Designing a minibinder against uracil-DNA glycosylase

The binder covers a patch of helices and loops on uracil-DNA glycosylase from Alteromonadaceae, where arginines and lysines lie among aromatic rings, prolines and polar side chains.

Target sequence: MKGHDELAAEARNCALCAPYLPHTPNPIFSTAKFAKVLIIGQAPGLKAHESGIAFNDASGDRLRSWLSVSKPTFYNPKLISILPMGFCFPGYKNGADAPPRKECAPTWHQAFLSQIRPELTVYIGRYAQQYYLPEYKNLTDAVYTTFAANAGHVALPHPSGRNNRWLAKNKWFEEESLPMLQHYVSNALQN

Starting binder, 63 residues: MLTPWERFEEEFEERFAEFAEENGLDPEEEKALYYQEALQPAWYSDDPAEALLDFDFSEFLPE

Backbone model:
């Protein structure tokens, strides 16, 4: 059985999707075996691809605000691990972010998840939600229900400005869900 | 013959154009949002064009 460091090194050298990516593969994730919070996001954007740093953009600023955590806490994989549905920047399609490569999560996620036992898992966006929480027919139901259930995981809308309409239509998220999220994250980080 | 994703693309273009006209949306400003929202539920589907039939464009209208 491979240790976490060997698994991570293999994943960082992954070139499975090279023919389909707009740039040389650059897998971006941040994991540690004993992470307290695990974020399962969608895929790195262009800024993350160029810097090698997940969530190094405005969406990341909003996400850290939602979680109420500092950058040092957010980027410490032993506190908060980040395991996207696609490790590599997939490019754009029709003016929107392209989807995460379909191959990525089936190739890598089970191996990482067999070793990471977080107190809290956070699924960000529709791609992660429908992959891991397929019992919910849409993201809104998943967000509302997982927060109410408080069962060790929650779903979130993606923190991108493209979701501002969703936030405006679902004000309960900012008014009720975010305070709960901050409590859940604080509790997970203290264990 | 169109591939499953070519059928998705063609159907999206037709429905979005009609929807944008009916609702007074600027297609150049709005298309990326609606495309992203339609693409997401179809992404893991075996039949993307069929998944698009269930997509509710009106859910994403501005307030």
């Amino acid at each position: 059985m491979k240790g976490h460091d060997e698994l991570a090194a293999e994943a960082r050298n992954c070139a499975l999707c090279a023919p389909y990516l707009p740039h040389t593969p650059n897998p971006i994730f941040s994991t540690a075996k004993f992470a307290k919070v695990l974020i399962i996001g969608q895929a790195p954007g262009l800024k993350a691809h160029e810097s090698g740093i997940a969530f190094n953009d405005a969406s990341g600023d909003r996400l850290r605000s939602w979680l109420s955590v500092s950058k040092p806490t957010f980027y410490n994989p032993k506190l908060i691990s980040i395991l996207p549905m696609g490790f590599c920047f997939p490019g754009y399609k029709n003016g929107a972010d392209a989807p995460p490569r379909k191959e990525c999560a089936p190739t890598w996620h089970q191996a990482f998840l067999s070793q990471i036992r977080p107190e809290l898992t956070v699924y960000i966006g529709r791609y992660a939600q429908q992959y891991y929480l397929p019992e919910y027919k849409n993201l809104t139901d998943a967000v509302y229900t997982t927060f109410a259930a408080n069962a060790g995981h929650v779903a979130l809308p993606h923190p991108s400005g493209r979701n501002n309409r969703w936030l405006a239509k679902n004000k309960w998220f900012e008014e009720e869900s975010l305070p709960m999220l901050q409590h859940y994250v604080s509790n997970a980080l203290q264990n | 013959m169109l591939t499953p994703w070519e059928r998705f693309e063609e159907e999206f273009e037709e429905r979005f154009a009609e929807f944008a006209e009916e609702n007074g949306l600027d297609p150049e400003e709005e298309k990326a949002l609606y495309y992203q929202e339609a693409l997401q539920p179809a992404w893991y589907s075996d039949d993307p064009a069929e998944a698009l039939l269930d997509f509710d464009f009106s859910e994403f209208l501005p307030e």

Every structure and binding outcome here is a computational prediction, and none has been measured. Each step makes one or more changes to the incumbent, the best binder so far, and is judged against it. Residues numbered up to 63 below are the binder's; all higher numbers are the target's.

1. Does the variant with p.Leu33Phe, p.Pro41Tyr and p.Phe60Tyr retain less predicted affinity than the starting design? No, it is predicted to hold more, and becomes the incumbent. In helix 2, Phe33 rests against target Arg165 as leucine did, while Tyr41 lies against Gln130, which proline only grazed. In a loop, Tyr60 trades a backbone hydrogen bond with target Arg165 for a hydrogen bond to Arg126 and contact with Trp166. Added aromatic surface and a new hydroxyl may help, but this step cannot apportion the credit.

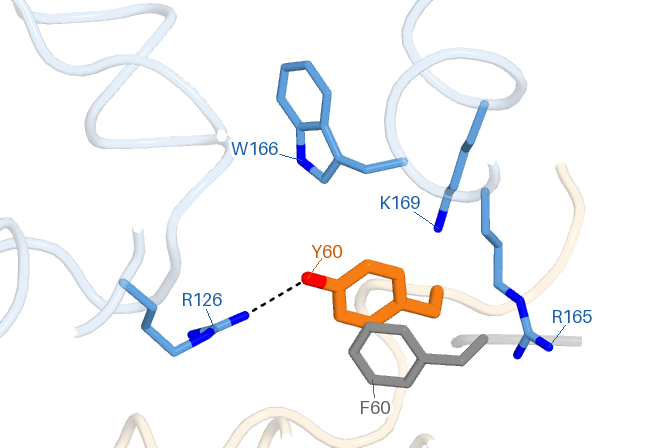
The p.Phe60Tyr change, with the old side chain gray, the new one orange, and target Arg126, Arg165, Trp166 and Lys169 blue. Here and below, any dashes link polar atoms that lie close in one sampled model; the discussion ignores those that don't recur across predictions.

2. Could you tell me whether p.Tyr41Phe improves the modelled affinity? No, modelled affinity is about steady, so Tyr41 stays. Phenylalanine still lies against target Gln130, adding a backbone hydrogen bond to it and contact with Lys137. The tyrosine hydroxyl appears dispensable here.

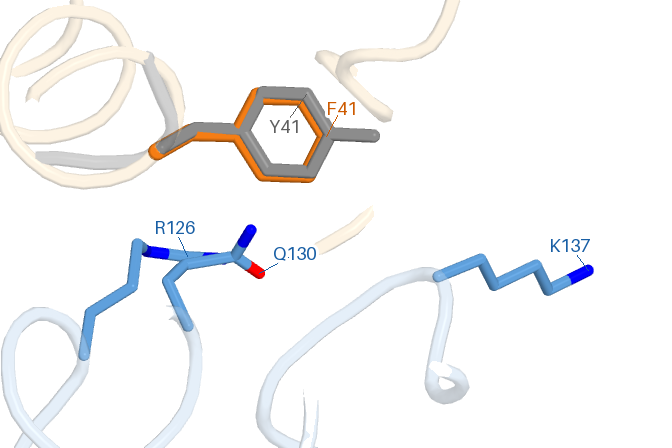
The p.Tyr41Phe change beside target Arg126, Gln130 and Lys137.

3. Is p.Glu63Val predicted to be affinity-enhancing, affinity-reducing or affinity-neutral? Affinity-neutral, by prediction, and the incumbent stands. The binder's last residue goes from brushing target Lys169 to brushing Ala168. Some contacts shift elsewhere, but this loose end seems to contribute little with either side chain.

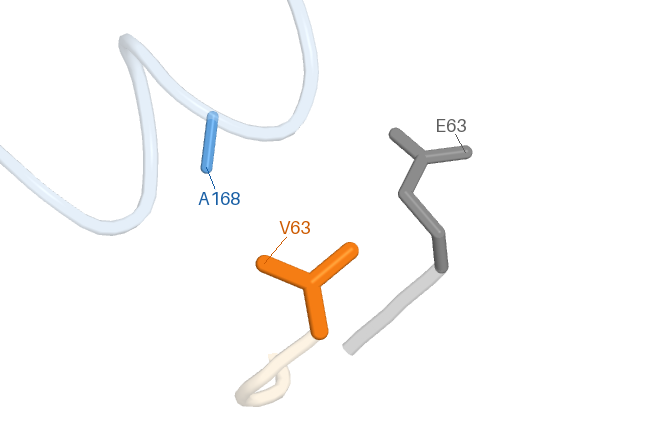
The p.Glu63Val change near target Ala168, with the old binder laid onto the new pose.

4. Does p.Trp43Asp strengthen the computed binding? No, computed binding gets far weaker, and Trp43 is kept. From helix 2, tryptophan nestles against target Pro99, Lys102 and Tyr127 and hydrogen-bonds to the backbone of Pro100. The aspartate variant cannot be placed reliably, so its contacts are unknown. Presumably a small carboxylate replaces neither the broad ring nor its hydrogen-bond donor, even with a lysine nearby.

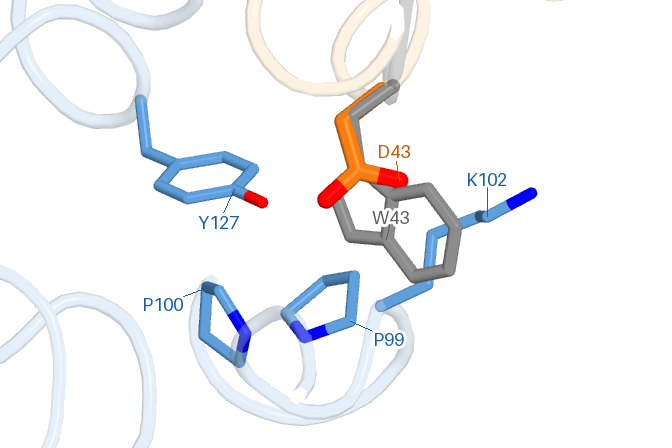
The p.Trp43Asp variant laid onto the earlier design's pose, with target Pro99, Pro100, Lys102 and Tyr127.

5. If we make p.Gln40Val, do we lose predicted affinity? Yes, predicted affinity falls sharply, and the change is dropped. Both side chains sit against target Arg126 and Tyr127 from helix 2. Elsewhere, however, binder Glu59 loses its salt bridge to Arg126 and its hydrogen bond to the Leu139 backbone, and Asp56 loses its bond to Asn138. Short, branched valine may fail to support the polar network around that arginine.

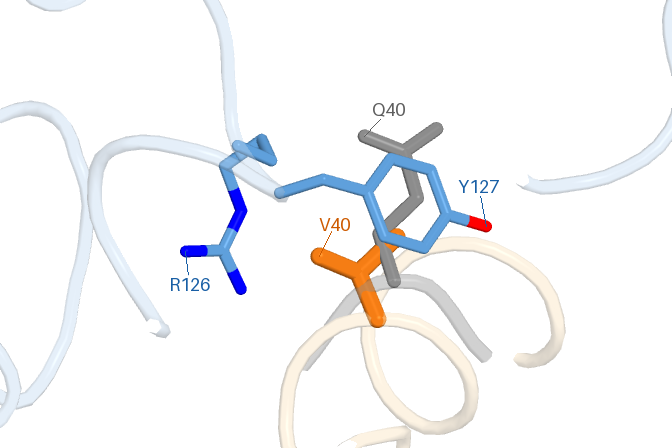
The p.Gln40Val change beside target Arg126 and Tyr127.

6. Does p.Glu37Ala do anything to modelled binding at all? Yes, it greatly weakens it in the model, so Glu37 remains. This helix 2 glutamate forms a salt bridge with target Arg126, whereas alanine makes no lasting contact. Losing that charge pair is the likely cost, and a backbone hydrogen bond gained between binder Trp43 and target Lys102 does not make up for it.

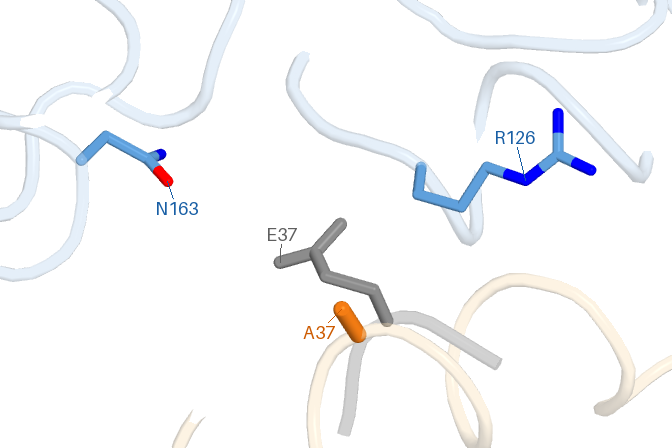
The p.Glu37Ala change with target Arg126 and Asn163.

7. Does the p.Leu61Ala variant retain less computed affinity than the incumbent? No, it is computed to hold more, and takes over. In the binder's tail, leucine only skims target Lys169, while alanine makes a backbone hydrogen bond to it, as Ser58 loses one. Binder Asp56 also gains a salt bridge with Lys137. A smaller side chain may let the loop settle more comfortably.

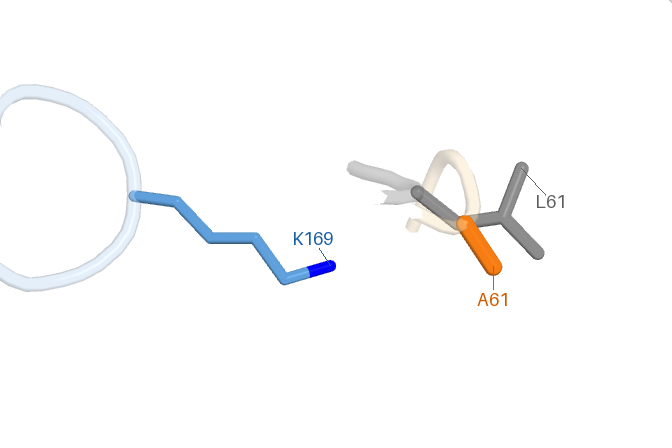
The p.Leu61Ala change beside target Lys169.

8. Would you tell me whether p.Glu59Asp improves the expected affinity? No, expected affinity drops steeply, and Glu59 is retained. This loop glutamate pairs with target Arg126, lies against Asn138 and Thr140, and hydrogen-bonds to the Thr140 side chain and the backbones of Leu139 and Thr140. Aspartate makes only a backbone hydrogen bond to Lys169. The charge is the same, so a side chain one carbon shorter probably cannot reach into this site.

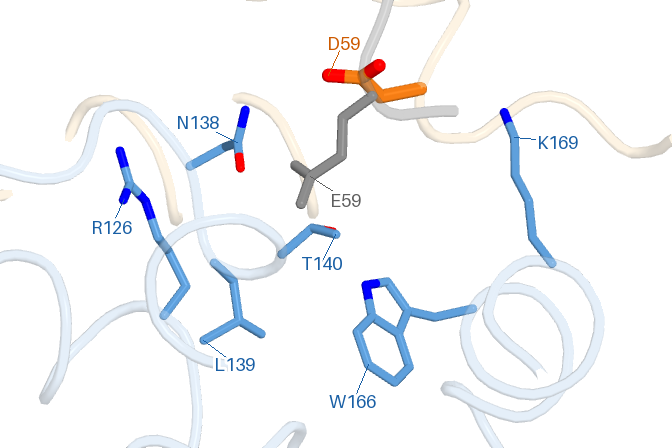
The p.Glu59Asp change with target Arg126, Asn138, Leu139, Thr140 and Lys169.

9. How should p.Tyr44Leu be categorised in the model: affinity-enhancing, affinity-reducing or affinity-neutral? Strongly affinity-reducing, as modelled, and it is discarded. Just past helix 2, tyrosine touches target Met85, Lys102, Tyr127 and Tyr131; leucine meets only Gln130. The binder shifts on the target, and its Glu37 loses the bridge to Arg126. The long, flat ring seems to help seat the whole helix.

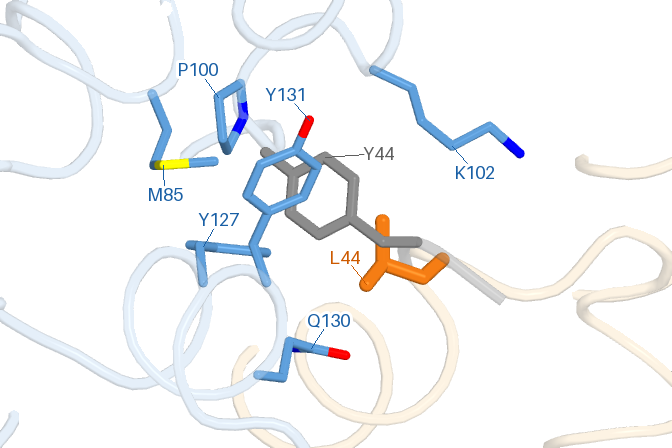
The p.Tyr44Leu change among target Met85, Lys102, Tyr127, Gln130 and Tyr131.

10. Do p.Tyr41His, p.Tyr44Ile and p.Ala61Glu together strengthen predicted binding? No, predicted binding gets weaker, and none is kept. His41 exchanges tyrosine's contacts with target Gln130 for a hydrogen bond to Arg126. Ile44 touches Gln130 and Tyr131 and makes a backbone hydrogen bond to Lys102, but leaves Met85 and Tyr127. Glu61 loses the backbone bond to Lys169. Removing the ring at 44 is a plausible cause, given step 9, though the three effects cannot be separated.

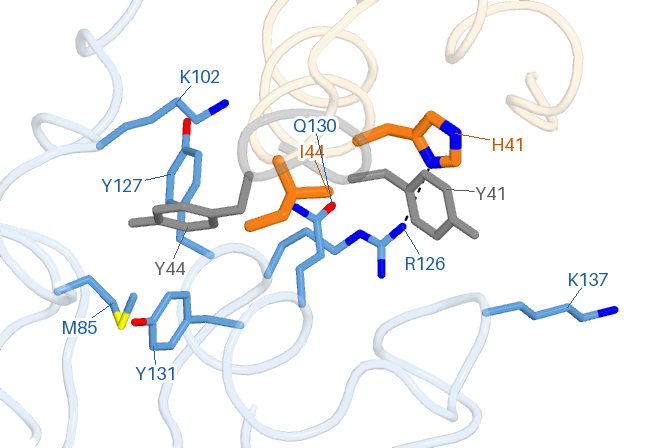
The p.Tyr44Ile and p.Tyr41His changes with target Met85, Lys102, Arg126, Tyr127, Gln130 and Tyr131.

11. If we make p.Leu39Tyr, p.Glu59Ile and p.Glu63Leu, do we lose computed affinity? Yes, computed affinity falls a long way, and the incumbent stays. In helix 2, Tyr39 leans on target Lys93 and Pro99, where leucine only grazed Pro99 and Tyr127. Ile59, however, gives up glutamate's polar network for faint contacts, and Leu63 loses the salt bridge that Glu63 makes with Lys169 in this incumbent. Step 8 suggests, without proving, that position 59 accounts for much of the loss.

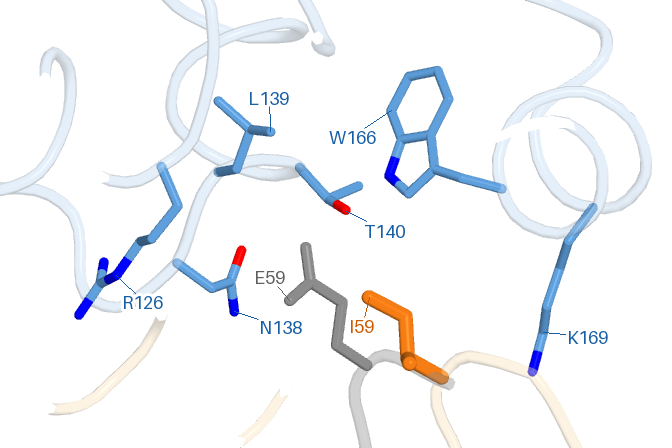
The p.Glu59Ile change with target Arg126, Asn138, Leu139, Thr140, Trp166 and Lys169.

12. Does p.Phe33Leu do anything to predicted binding? Yes, it is predicted to weaken it greatly, so Phe33 stays. This reversal isolates one change from step 1 and indicates that the ring matters in the incumbent. Both residues touch target Arg165, so that contact alone does not explain the gap. An aromatic face may suit arginine's flat, charged group better and steady helix 2, whose Glu37 loses its bridge to Arg126 in the variant.

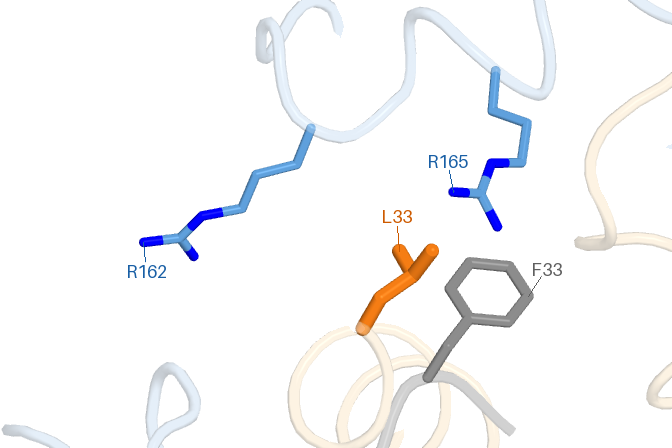
The p.Phe33Leu change beside target Arg162 and Arg165.

13. Does the p.Ala51Lys variant retain less modelled affinity than the incumbent? No, it holds more in the model, and is carried forward. Alanine in helix 3 has no stable contact with the target, while lysine hydrogen-bonds to Gln130. Its long, flexible side chain probably spans a gap that alanine cannot, outweighing binder Tyr41's lost backbone bond to the same glutamine.

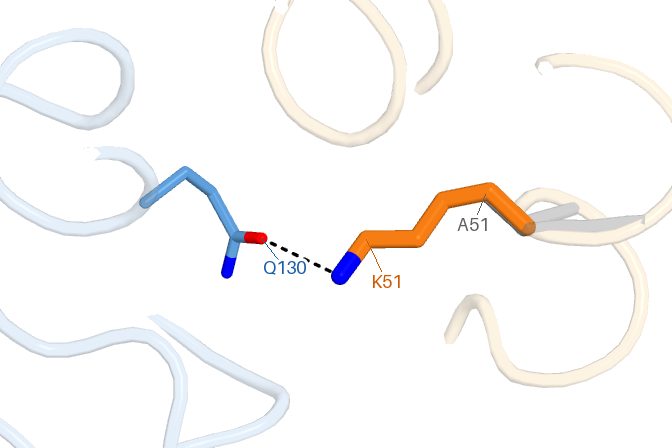
The p.Ala51Lys change beside target Gln130.

14. Can you tell me whether p.Phe55Leu improves the predicted affinity? No, predicted affinity drops, and Phe55 is kept. This loop phenylalanine has no lasting target contact and leucine merely brushes Arg126, so direct contacts explain little. The ring may shape the binder's loop, since Asp56, Glu59 and Tyr60 all see their contacts altered without it.

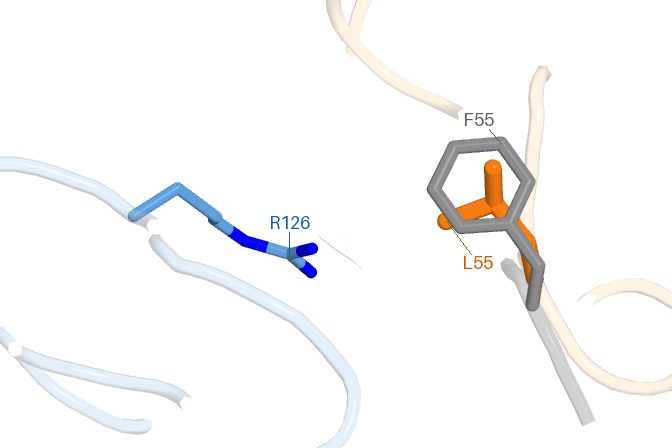
The p.Phe55Leu change near target Arg126.

15. Is p.Asp56Val computed to enhance affinity, reduce it or leave it alone? It is computed to reduce it, and Asp56 remains. The loop aspartate hydrogen-bonds to target Asn138, whereas valine only rests against it. A nonpolar side chain is probably a poorer partner for that amide.

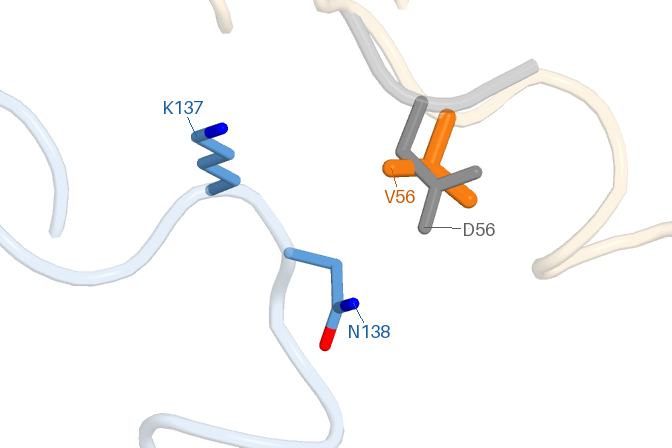
The p.Asp56Val change beside target Lys137 and Asn138.

The best design overall comes from step 13. It carries p.Leu33Phe, p.Pro41Tyr, p.Ala51Lys, p.Phe60Tyr and p.Leu61Ala, has a confidently modelled interface, and is predicted to bind far better than the start.

Final sequence: MLTPWERFEEEFEERFAEFAEENGLDPEEEKAFYYQEALQYAWYSDDPAEKLLDFDFSEYAPE

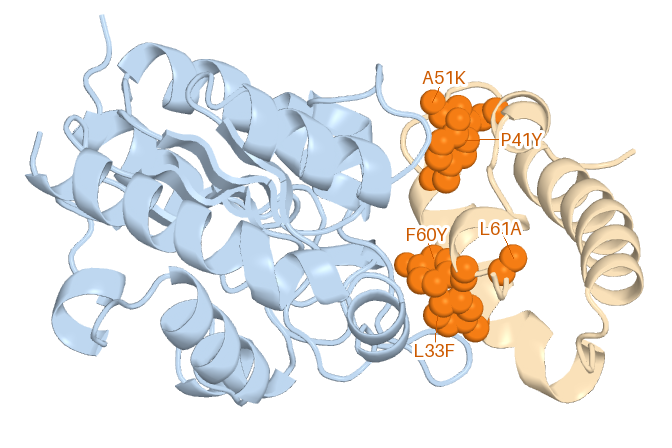
The whole final complex, with the target pale blue, the binder pale orange, and side chains that differ from the start as orange spheres.

The predictions favor a binder that meets target Arg126 with glutamates at 37 and 59 and glutamine at 40. They also favor aromatic anchors: Phe33 against target Arg165, Trp43 against Pro99, Lys102 and Tyr127, and Tyr44 reaching Met85 and Tyr131. Around these, they prefer Lys51 and Asp56 as hydrogen-bond partners, a small residue at 61, and Phe55, perhaps for loop shape. Tyr60 lies against target Arg165 and Trp166, though it is never tested alone. Position 41 accepts tyrosine or phenylalanine, and 63 tolerates valine. The predictions disfavor shortening Glu59, replacing the polar residues at 37, 40 or 56 with nonpolar ones, and trading the anchoring rings for smaller side chains.